Q: The target is an acyl carrier protein from Streptomycetaceae: MNDITSEITGFLSAALRRQVEPDDDYFAQGLADSLFALELVTFVESRFALTVQVEDLDLDSFRTANRITEFVRSKTGATESGEAHGEGS

The starting design is this nanobody: QWQLVESGGGLVQAGGSLRLSCTASGFTISNYITGWYRQTAGNEREWVAFILRSGGTSYADSVKGRFTISRDNAKNTVYLQMNSLKPEDTAVYYCATAKNFGYGEVSWGQGTPVTVSS

Computed backbone of the complex, before any changes:
Amino acid sequence: MNDITSEITGFLSAALRRQVEPDDDYFAQGLADSLFALELVTFVESRFALTVQVEDLDLDSFRTANRITEFVRSKTGATESGEAHGEGS
Amino acid sequence: QWQLVESGGGLVQAGGSLRLSCTASGFTISNYITGWYRQTAGNEREWVAFILRSGGTSYADSVKGRFTISRDNAKNTVYLQMNSLKPEDTAVYYCATAKNFGYGEVSWGQGTPVTVSS
Repeated sequence: MNDITSEITGFLSAALRRQVEPDDDYFAQGLADSLFALELVTFVESRFALTVQVEDLDLDSFRTANRITEFVRSKTGATESGEAHGEGS
Repeated sequence: QWQLVESGGGLVQAGGSLRLSCTASGFTISNYITGWYRQTAGNEREWVAFILRSGGTSYADSVKGRFTISRDNAKNTVYLQMNSLKPEDTAVYYCATAKNFGYGEVSWGQGTPVTVSS
């Protein structure tokens, strides 16, 4: 589990008062609702220094810690290490 | 010490309009996502609208086209303009930001009651 995912599961577990695994869909499990969505989006914006746009409010992006990690990477890490730009050509 | 206060509710006839206010003190409201919620007796709070830090807005289907959320940064205030009101819009209305939440708990204010008579 990477640092981004660990931070997100740590927040989720504390906020929902139970262990949350990276692929747990806490909305489908009934653990989270629209009130929690406000807190969750605010945490993600603050912790990862990004701005969520209205088109990003697709619940699929915030349904699991792994999905949030993908969202954070797409907003912040498009040119980060791990991209194989210019290598295998 | 921060505060977030709802106001502007009242009694109005169906088809009428009201503007609710959500005024912040002790913090800058535009640094946070602000949501409006409403609750009738014996029911869970229902989400109504969000305004994002970017200024983007999103609405529940039941209020789209009738309600408009907006923000006036100079007054540190978020508004909910409610038009074409229906009796089913009768509720206590609450605003909230992340300042209201602490580790999954929400510190709701008193809210502002809206009654829409038929």

How does it sit on the target?

A: Structures and outcomes here are computed rather than measured, with each swap's effect inferred from a prediction of the complex. Numbering runs sequentially along each chain, not by an antibody scheme.

The nanobody covers a largely helical patch. Its framework residues Y37, W47 and W108 gather around target S34 and L35. I33 in CDR1 and F50 in CDR2 meet target L38, while binder L52 rests against target Q53, V54 and L57. Binder R53 pairs with target E45, and CDR3 lies along target L35, L38, E39 and T42. Each mutant is compared with the incumbent, the best design so far.

Q: What does S54N do?

A: S54 in CDR2 only grazes target T51, V52 and Q53. The swap is predicted to be damaging. The mutant cannot be placed reliably, so it is only a guess that asparagine is too large beside this target loop.

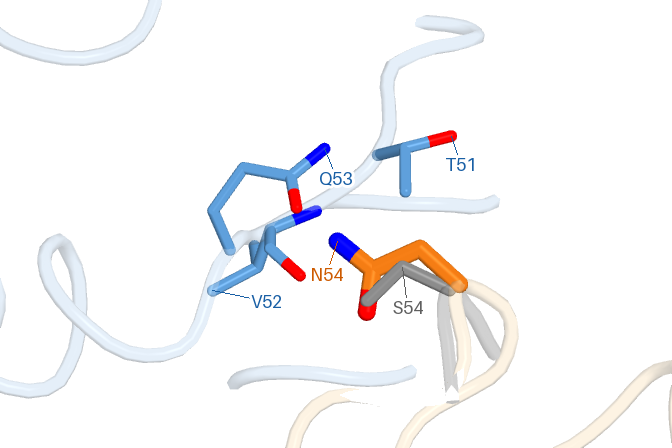
S54N beside target T51, V52 and Q53, with the old side chain gray, the new one orange and target residues blue. These views use one predicted model apiece and draw its polar contacts as dashes; the text follows the consensus of the predictions, so the two can differ.

Q: And T57Y, in the same loop?

A: Binder T57 brushes target V54. Tyrosine comes out behind in the prediction, so the starting design stays. No dependable arrangement emerges to explain why.

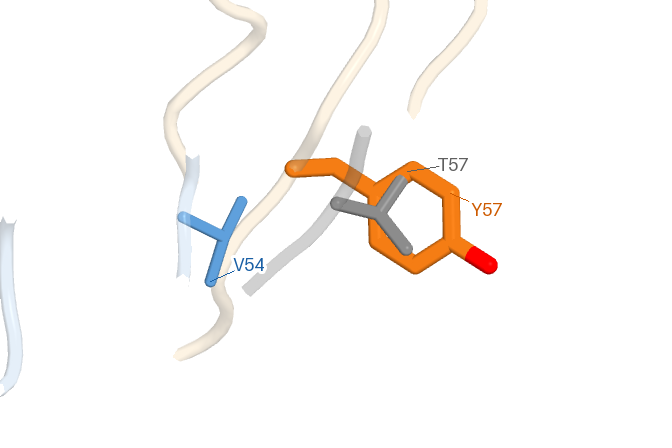
T57Y near target V54.

Q: What about F101P?

A: F101 in CDR3 lies against target L35, L38 and E39. Proline is expected to enhance affinity, and this mutant becomes the incumbent. P101 meets target F11, E39, T42 and F43, while binder A98 and V106 both gain contact with E39. Proline restricts the backbone, which may help the loop settle differently along the helix.

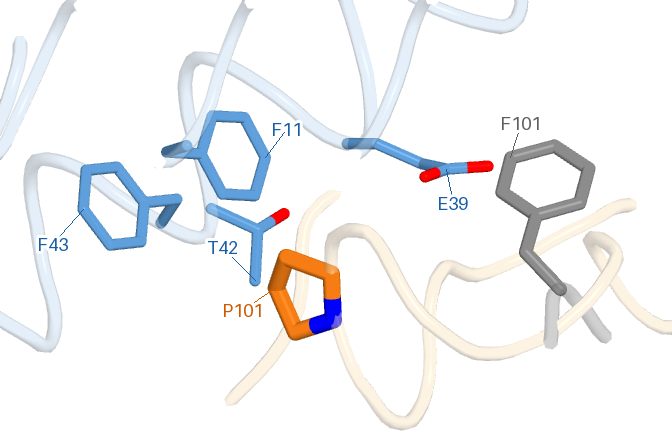
F101P with target F11, E39, T42 and F43.

Q: Suppose N100G and P101Y come together?

A: Binder N100 has no steady partner, and P101 holds the patch just described. The pair is predicted to be tolerated, without gain, and is not kept. G100 skims target T42, F43 and S46, Y101 makes no lasting contact, and binder Y103 reaches target A15. The loop seems to have another workable arrangement without proline.

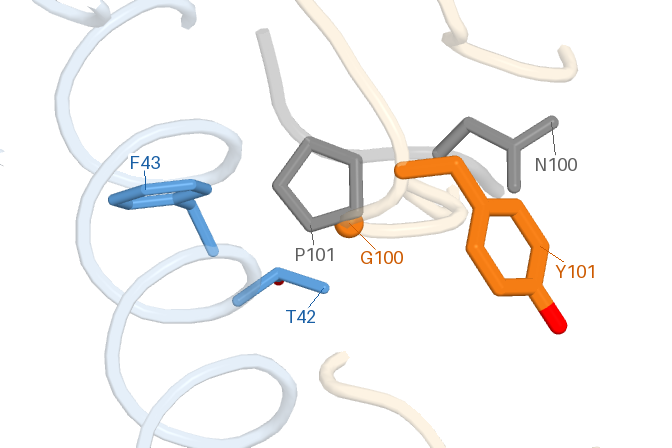
N100G and P101Y near target T42 and F43.

Q: How does A98V fare?

A: A98 in CDR3 sits against target L38, E39 and T42. The predicted effect is neutral, and alanine stays. Valine touches the same residues, while binder F50 shifts from target L38 to L57. The extra bulk apparently fits but adds little.

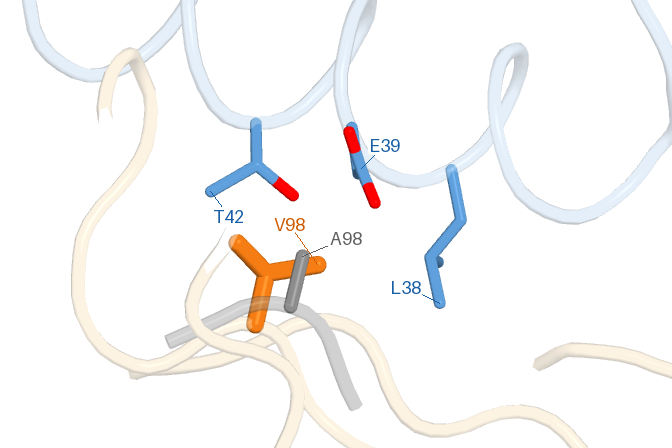
A98V against target L38, E39 and T42.

Q: What happens with K99R plus P101F?

A: Binder K99 has no stable contact, whereas P101 touches target F11, E39, T42 and F43. This mutant comes out far behind in the prediction and has no trustworthy placement. Undoing the helpful proline swap is a plausible cause, though the arginine may contribute.

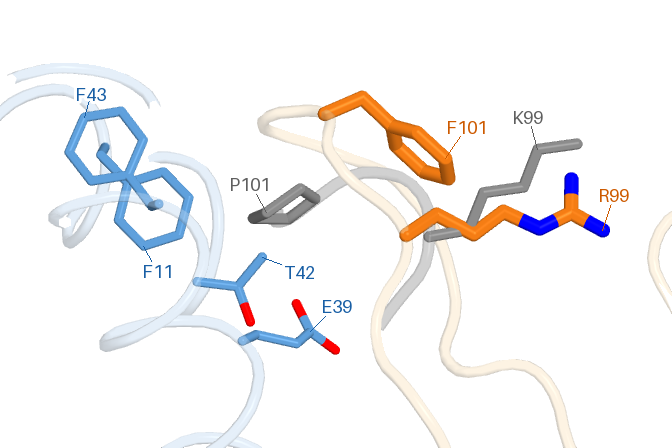
K99R and P101F with target F11, E39, T42 and F43.

Q: And G102K?

A: G102 in CDR3 hydrogen-bonds to target E39 through its backbone. Lysine is expected to reduce affinity sharply. The complex is too uncertain to read, but the loop may need glycine's small size or flexibility. A nearby acid does not guarantee that a positive charge will help.

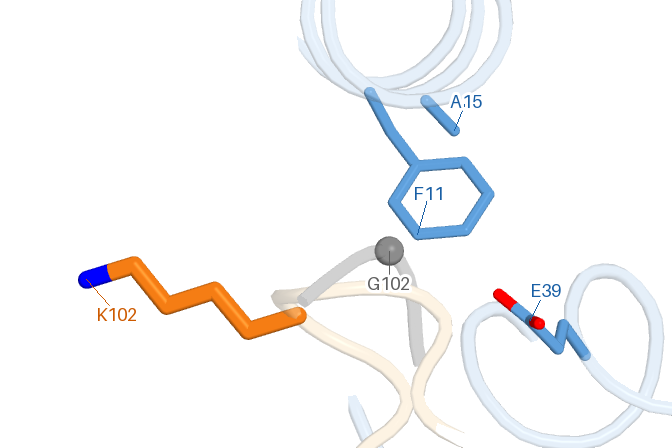
G102K near target F11, A15 and E39.

Q: What does R53Q change?

A: R53 in CDR2 forms a salt bridge with target E45 and a hydrogen bond to the backbone of target L50. The predicted effect is strongly negative, with no convincing bound arrangement. Glutamine is shorter and uncharged, so losing the salt bridge is a likely reason.

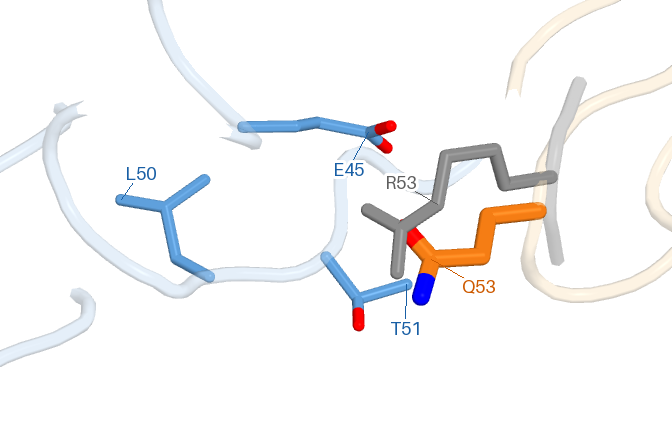
R53Q with target E45, L50 and T51.

Q: What about I33K with G35S, in CDR1?

A: Binder I33 rests on target L38 and V41, and binder G35 has no regular partner. Together the swaps are predicted to be severely damaging, and the mutant's position is unresolved. Putting a charge against hydrophobic side chains is probably costly, but serine's share cannot be separated.

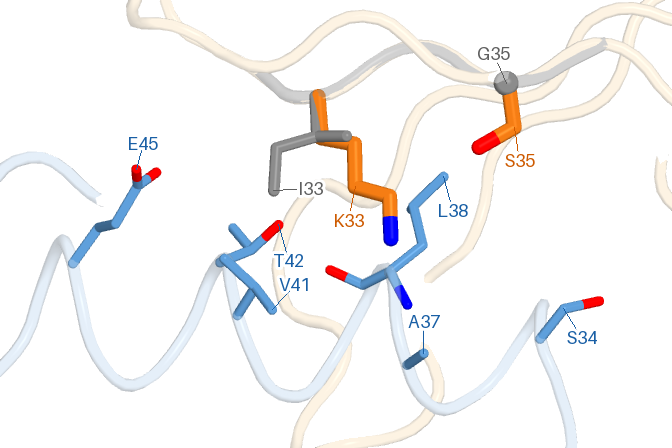
I33K and G35S facing target S34, A37, L38 and V41.

Q: How does A98H compare?

A: The alanine contacts target L38, E39 and T42. Histidine comes out level in the prediction and is not adopted. It adds target L35 and a hydrogen bond to E39. Elsewhere, binder F50 and P101 pick up target L57 and S46 respectively, but P101 leaves target F11 and binder Y37 loses its bond to the target S34 backbone. Gains and losses may cancel.

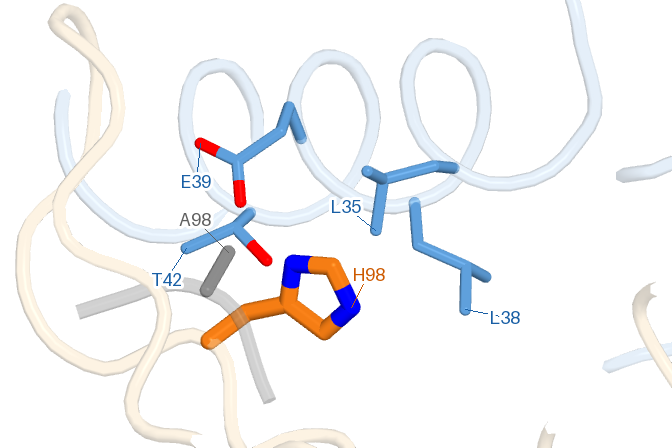
A98H among target L35, L38, E39 and T42.

Q: What do S58K and V106Y do together?

A: S58 in CDR2 has no consistent contact, while V106 in CDR3 touches target L35 and E39. The combination is predicted to be advantageous, and both join P101 in the incumbent. K58 lies against target L57 and forms a salt bridge with target D58. Y106 keeps valine's partners and hydrogen-bonds to E39, as does the backbone of binder G104. Both swaps give a target acid a partner, so either could explain the gain.

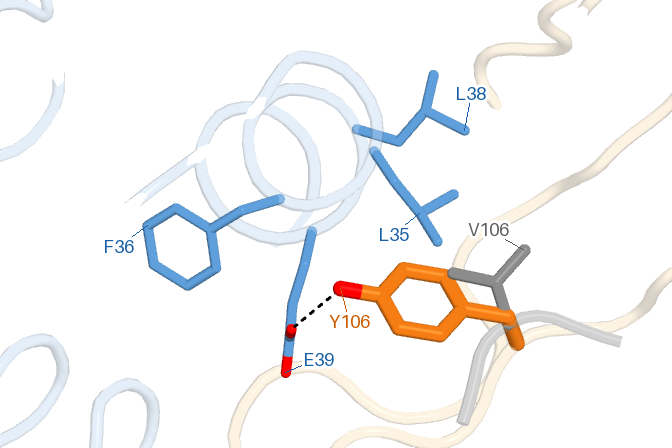
V106Y with target L35, F36, L38 and E39.

Q: And G35I with G104N?

A: Binder G35 hardly reaches target L38, and G104 makes that backbone bond to target E39. The pair is expected to reduce affinity. I35 does settle against L38, but N104 only grazes E39, and binder K58 slips off target L57. The lost contacts may outweigh the new one, though neither swap is isolated.

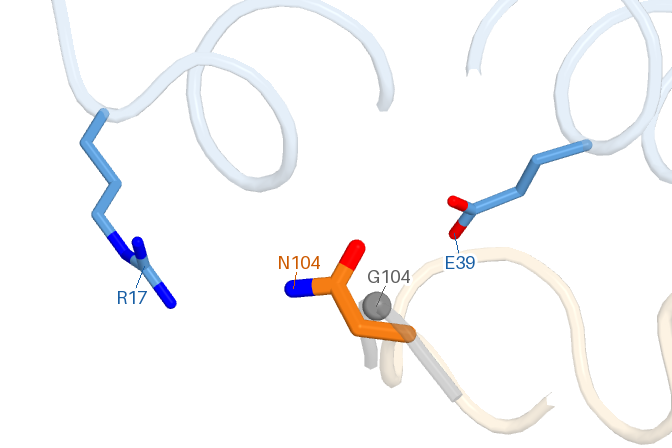
G104N near target R17 and E39.

Q: What comes of S54L plus G102R?

A: In the incumbent, S54 hydrogen-bonds to target Q53, and the G102 backbone to target E39. The prediction puts this mutant far behind, without a credible placement. Arginine may repeat lysine's trouble at 102, while leucine's side chain cannot hydrogen-bond, so both are suspects.

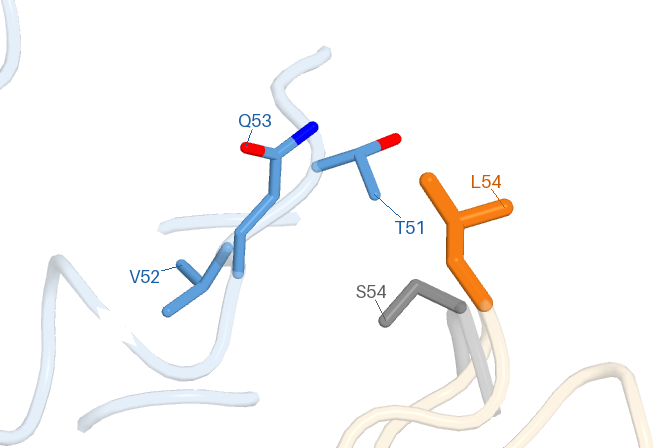
S54L beside target T51, V52 and Q53.

Q: How does A98V behave in the present incumbent?

A: Binder A98 now touches target L38 and E39. Valine is again predicted to be tolerated. It adds contact with target T42, apparently to little benefit, and is not carried forward.

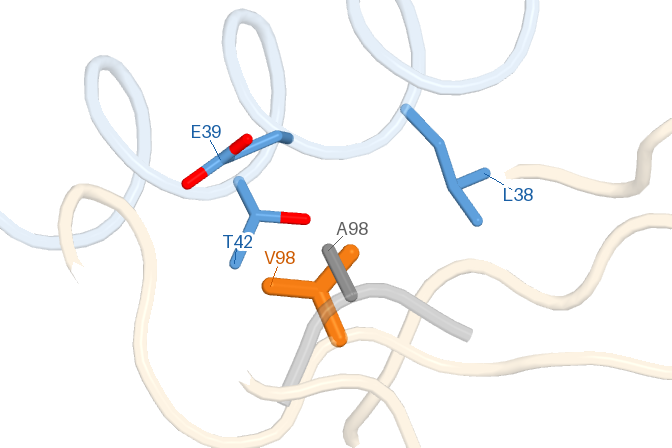
A98V with target L38, E39 and T42.

Q: And if A98V is paired with Y106V?

A: The alanine has those same partners, and binder Y106 rests on target L35 and E39, hydrogen-bonding to the latter. Predicted affinity is about unchanged, so the incumbent stands. V98 adds target T42 and V106 still meets L35 and E39, but the bonds to E39 from tyrosine and from binder G102 and G104 disappear. This hints that K58 supplies much of the earlier gain, although V98 could be compensating.

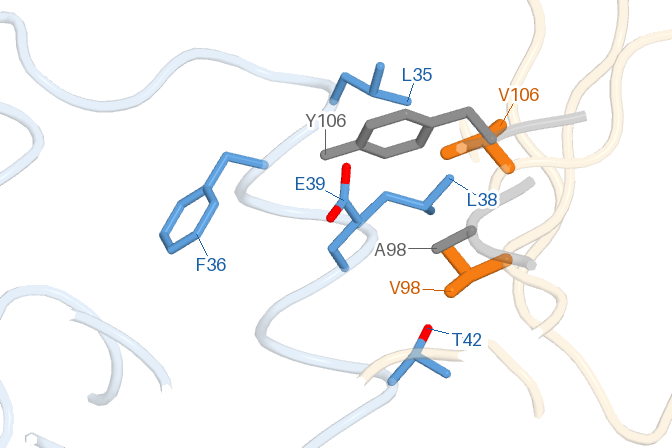
A98V and Y106V along target L35, L38, E39 and T42.

Q: What about S54Y?

A: The serine hydrogen-bonds to target Q53. With tyrosine, the predicted effect is negative. The ring leans on target T51 and the bond is gone. Taken with the asparagine and leucine mutants, this suggests that a small polar side chain suits the spot.

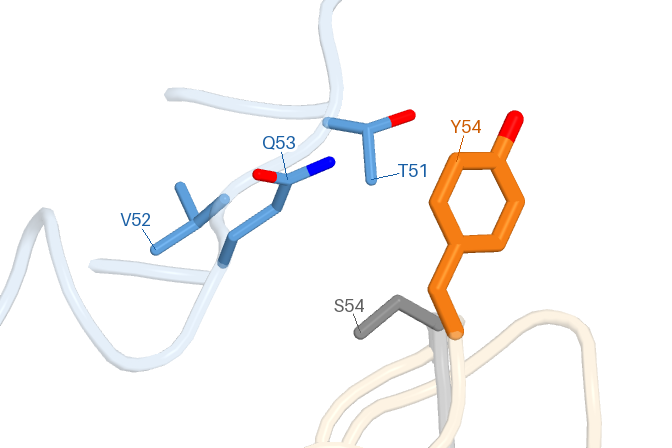
S54Y next to target T51, V52 and Q53.

Q: What does G56E do?

A: G56 in CDR2 lightly touches target V54. The swap makes no clear difference in the prediction, and glycine stays. Glutamate contacts target Q53 and V54 and hydrogen-bonds to the V54 backbone. The cost of drawing a charge out of water may offset those additions.

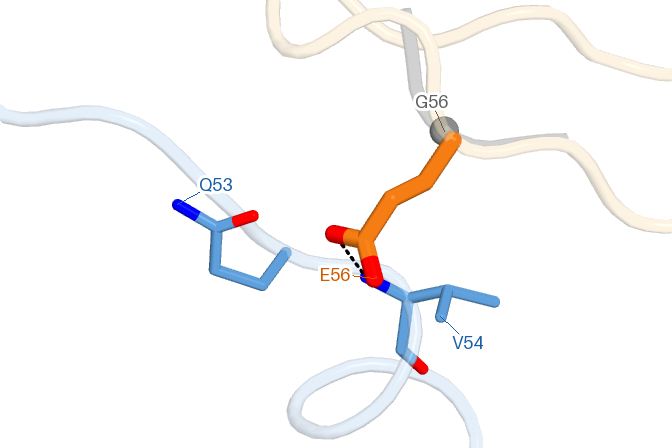
G56E with target Q53 and V54.

Q: And A96V?

A: A96, at the base of CDR3, only just reaches target L35 and L38. Valine comes out ahead in the prediction and enters the incumbent. It sits against L35, probably filling hydrophobic space that alanine leaves open. Binder Y37 trades its earlier contacts with target S34 for hydrogen bonds to that serine's side chain and the L35 backbone, while binder S54 loses its bond to target Q53.

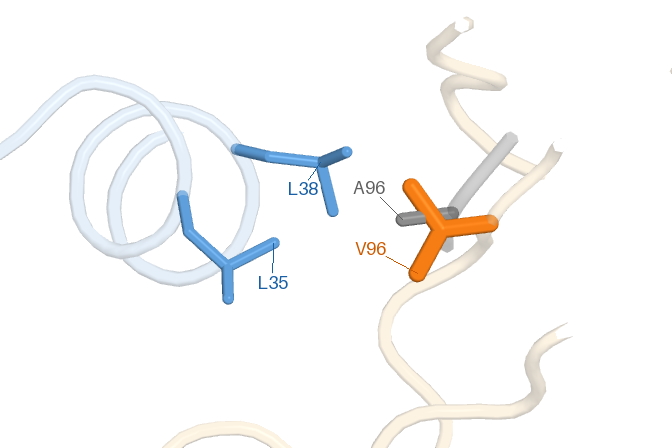
A96V facing target L35 and L38.

Q: How does G102Y fare?

A: The glycine's backbone still bonds to target E39. Tyrosine is predicted to be damaging. It finds no steady contact, although binder S54 regains its bond to target Q53. As with lysine, a large side chain here probably disturbs the loop shape that presents the backbone to E39.

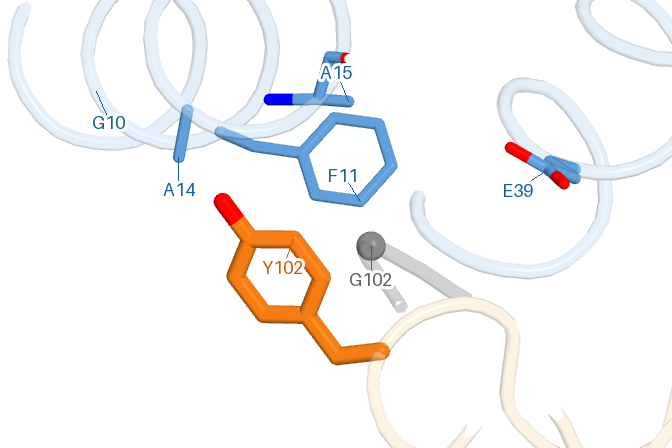
G102Y near target F11, A14, A15 and E39.

Q: Which design is best overall?

A: The one carrying S58K, A96V, F101P and V106Y. It comes out far ahead of the start in the prediction, with moderate confidence in the modelled interface.

Its sequence is: QWQLVESGGGLVQAGGSLRLSCTASGFTISNYITGWYRQTAGNEREWVAFILRSGGTKYADSVKGRFTISRDNAKNTVYLQMNSLKPEDTAVYYCVTAKNPGYGEYSWGQGTPVTVSS

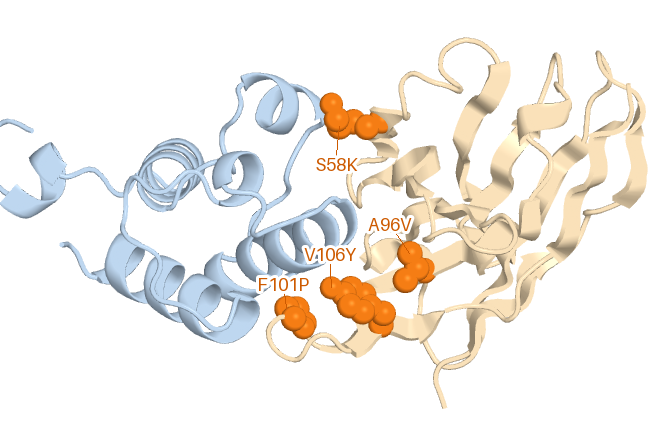
The whole final complex, with the target pale blue, the binder pale orange and side chains that differ from the start as orange spheres.

Q: So what does this target want from a binder?

A: The predictions favor hydrophobic cover for target L35, L38 and V41, supplied by binder I33, F50, V96 and W108, with Y37 hydrogen-bonding alongside. Binder L52 extends that cover to target V54 and L57.

The target's acids call for different partners. E45 and D58 pair with long, positive side chains, binder R53 and K58. E39 instead takes hydrogen bonds from the backbone of binder G102, Y103 and G104, and from the seemingly replaceable Y106. Nearby, proline at binder 101 is favored over the original phenylalanine and rests on target T42 and F43.

Binder positions 56 and 98 accept the swaps tried, but their extra contacts bring no predicted gain. The predictions argue against removing the charge at binder 53, enlarging S54 or G102, or placing tyrosine at 57. Less certainly, because the evidence comes from paired swaps, they also favor keeping binder 33 hydrophobic and leaving glycine at 35 and 104.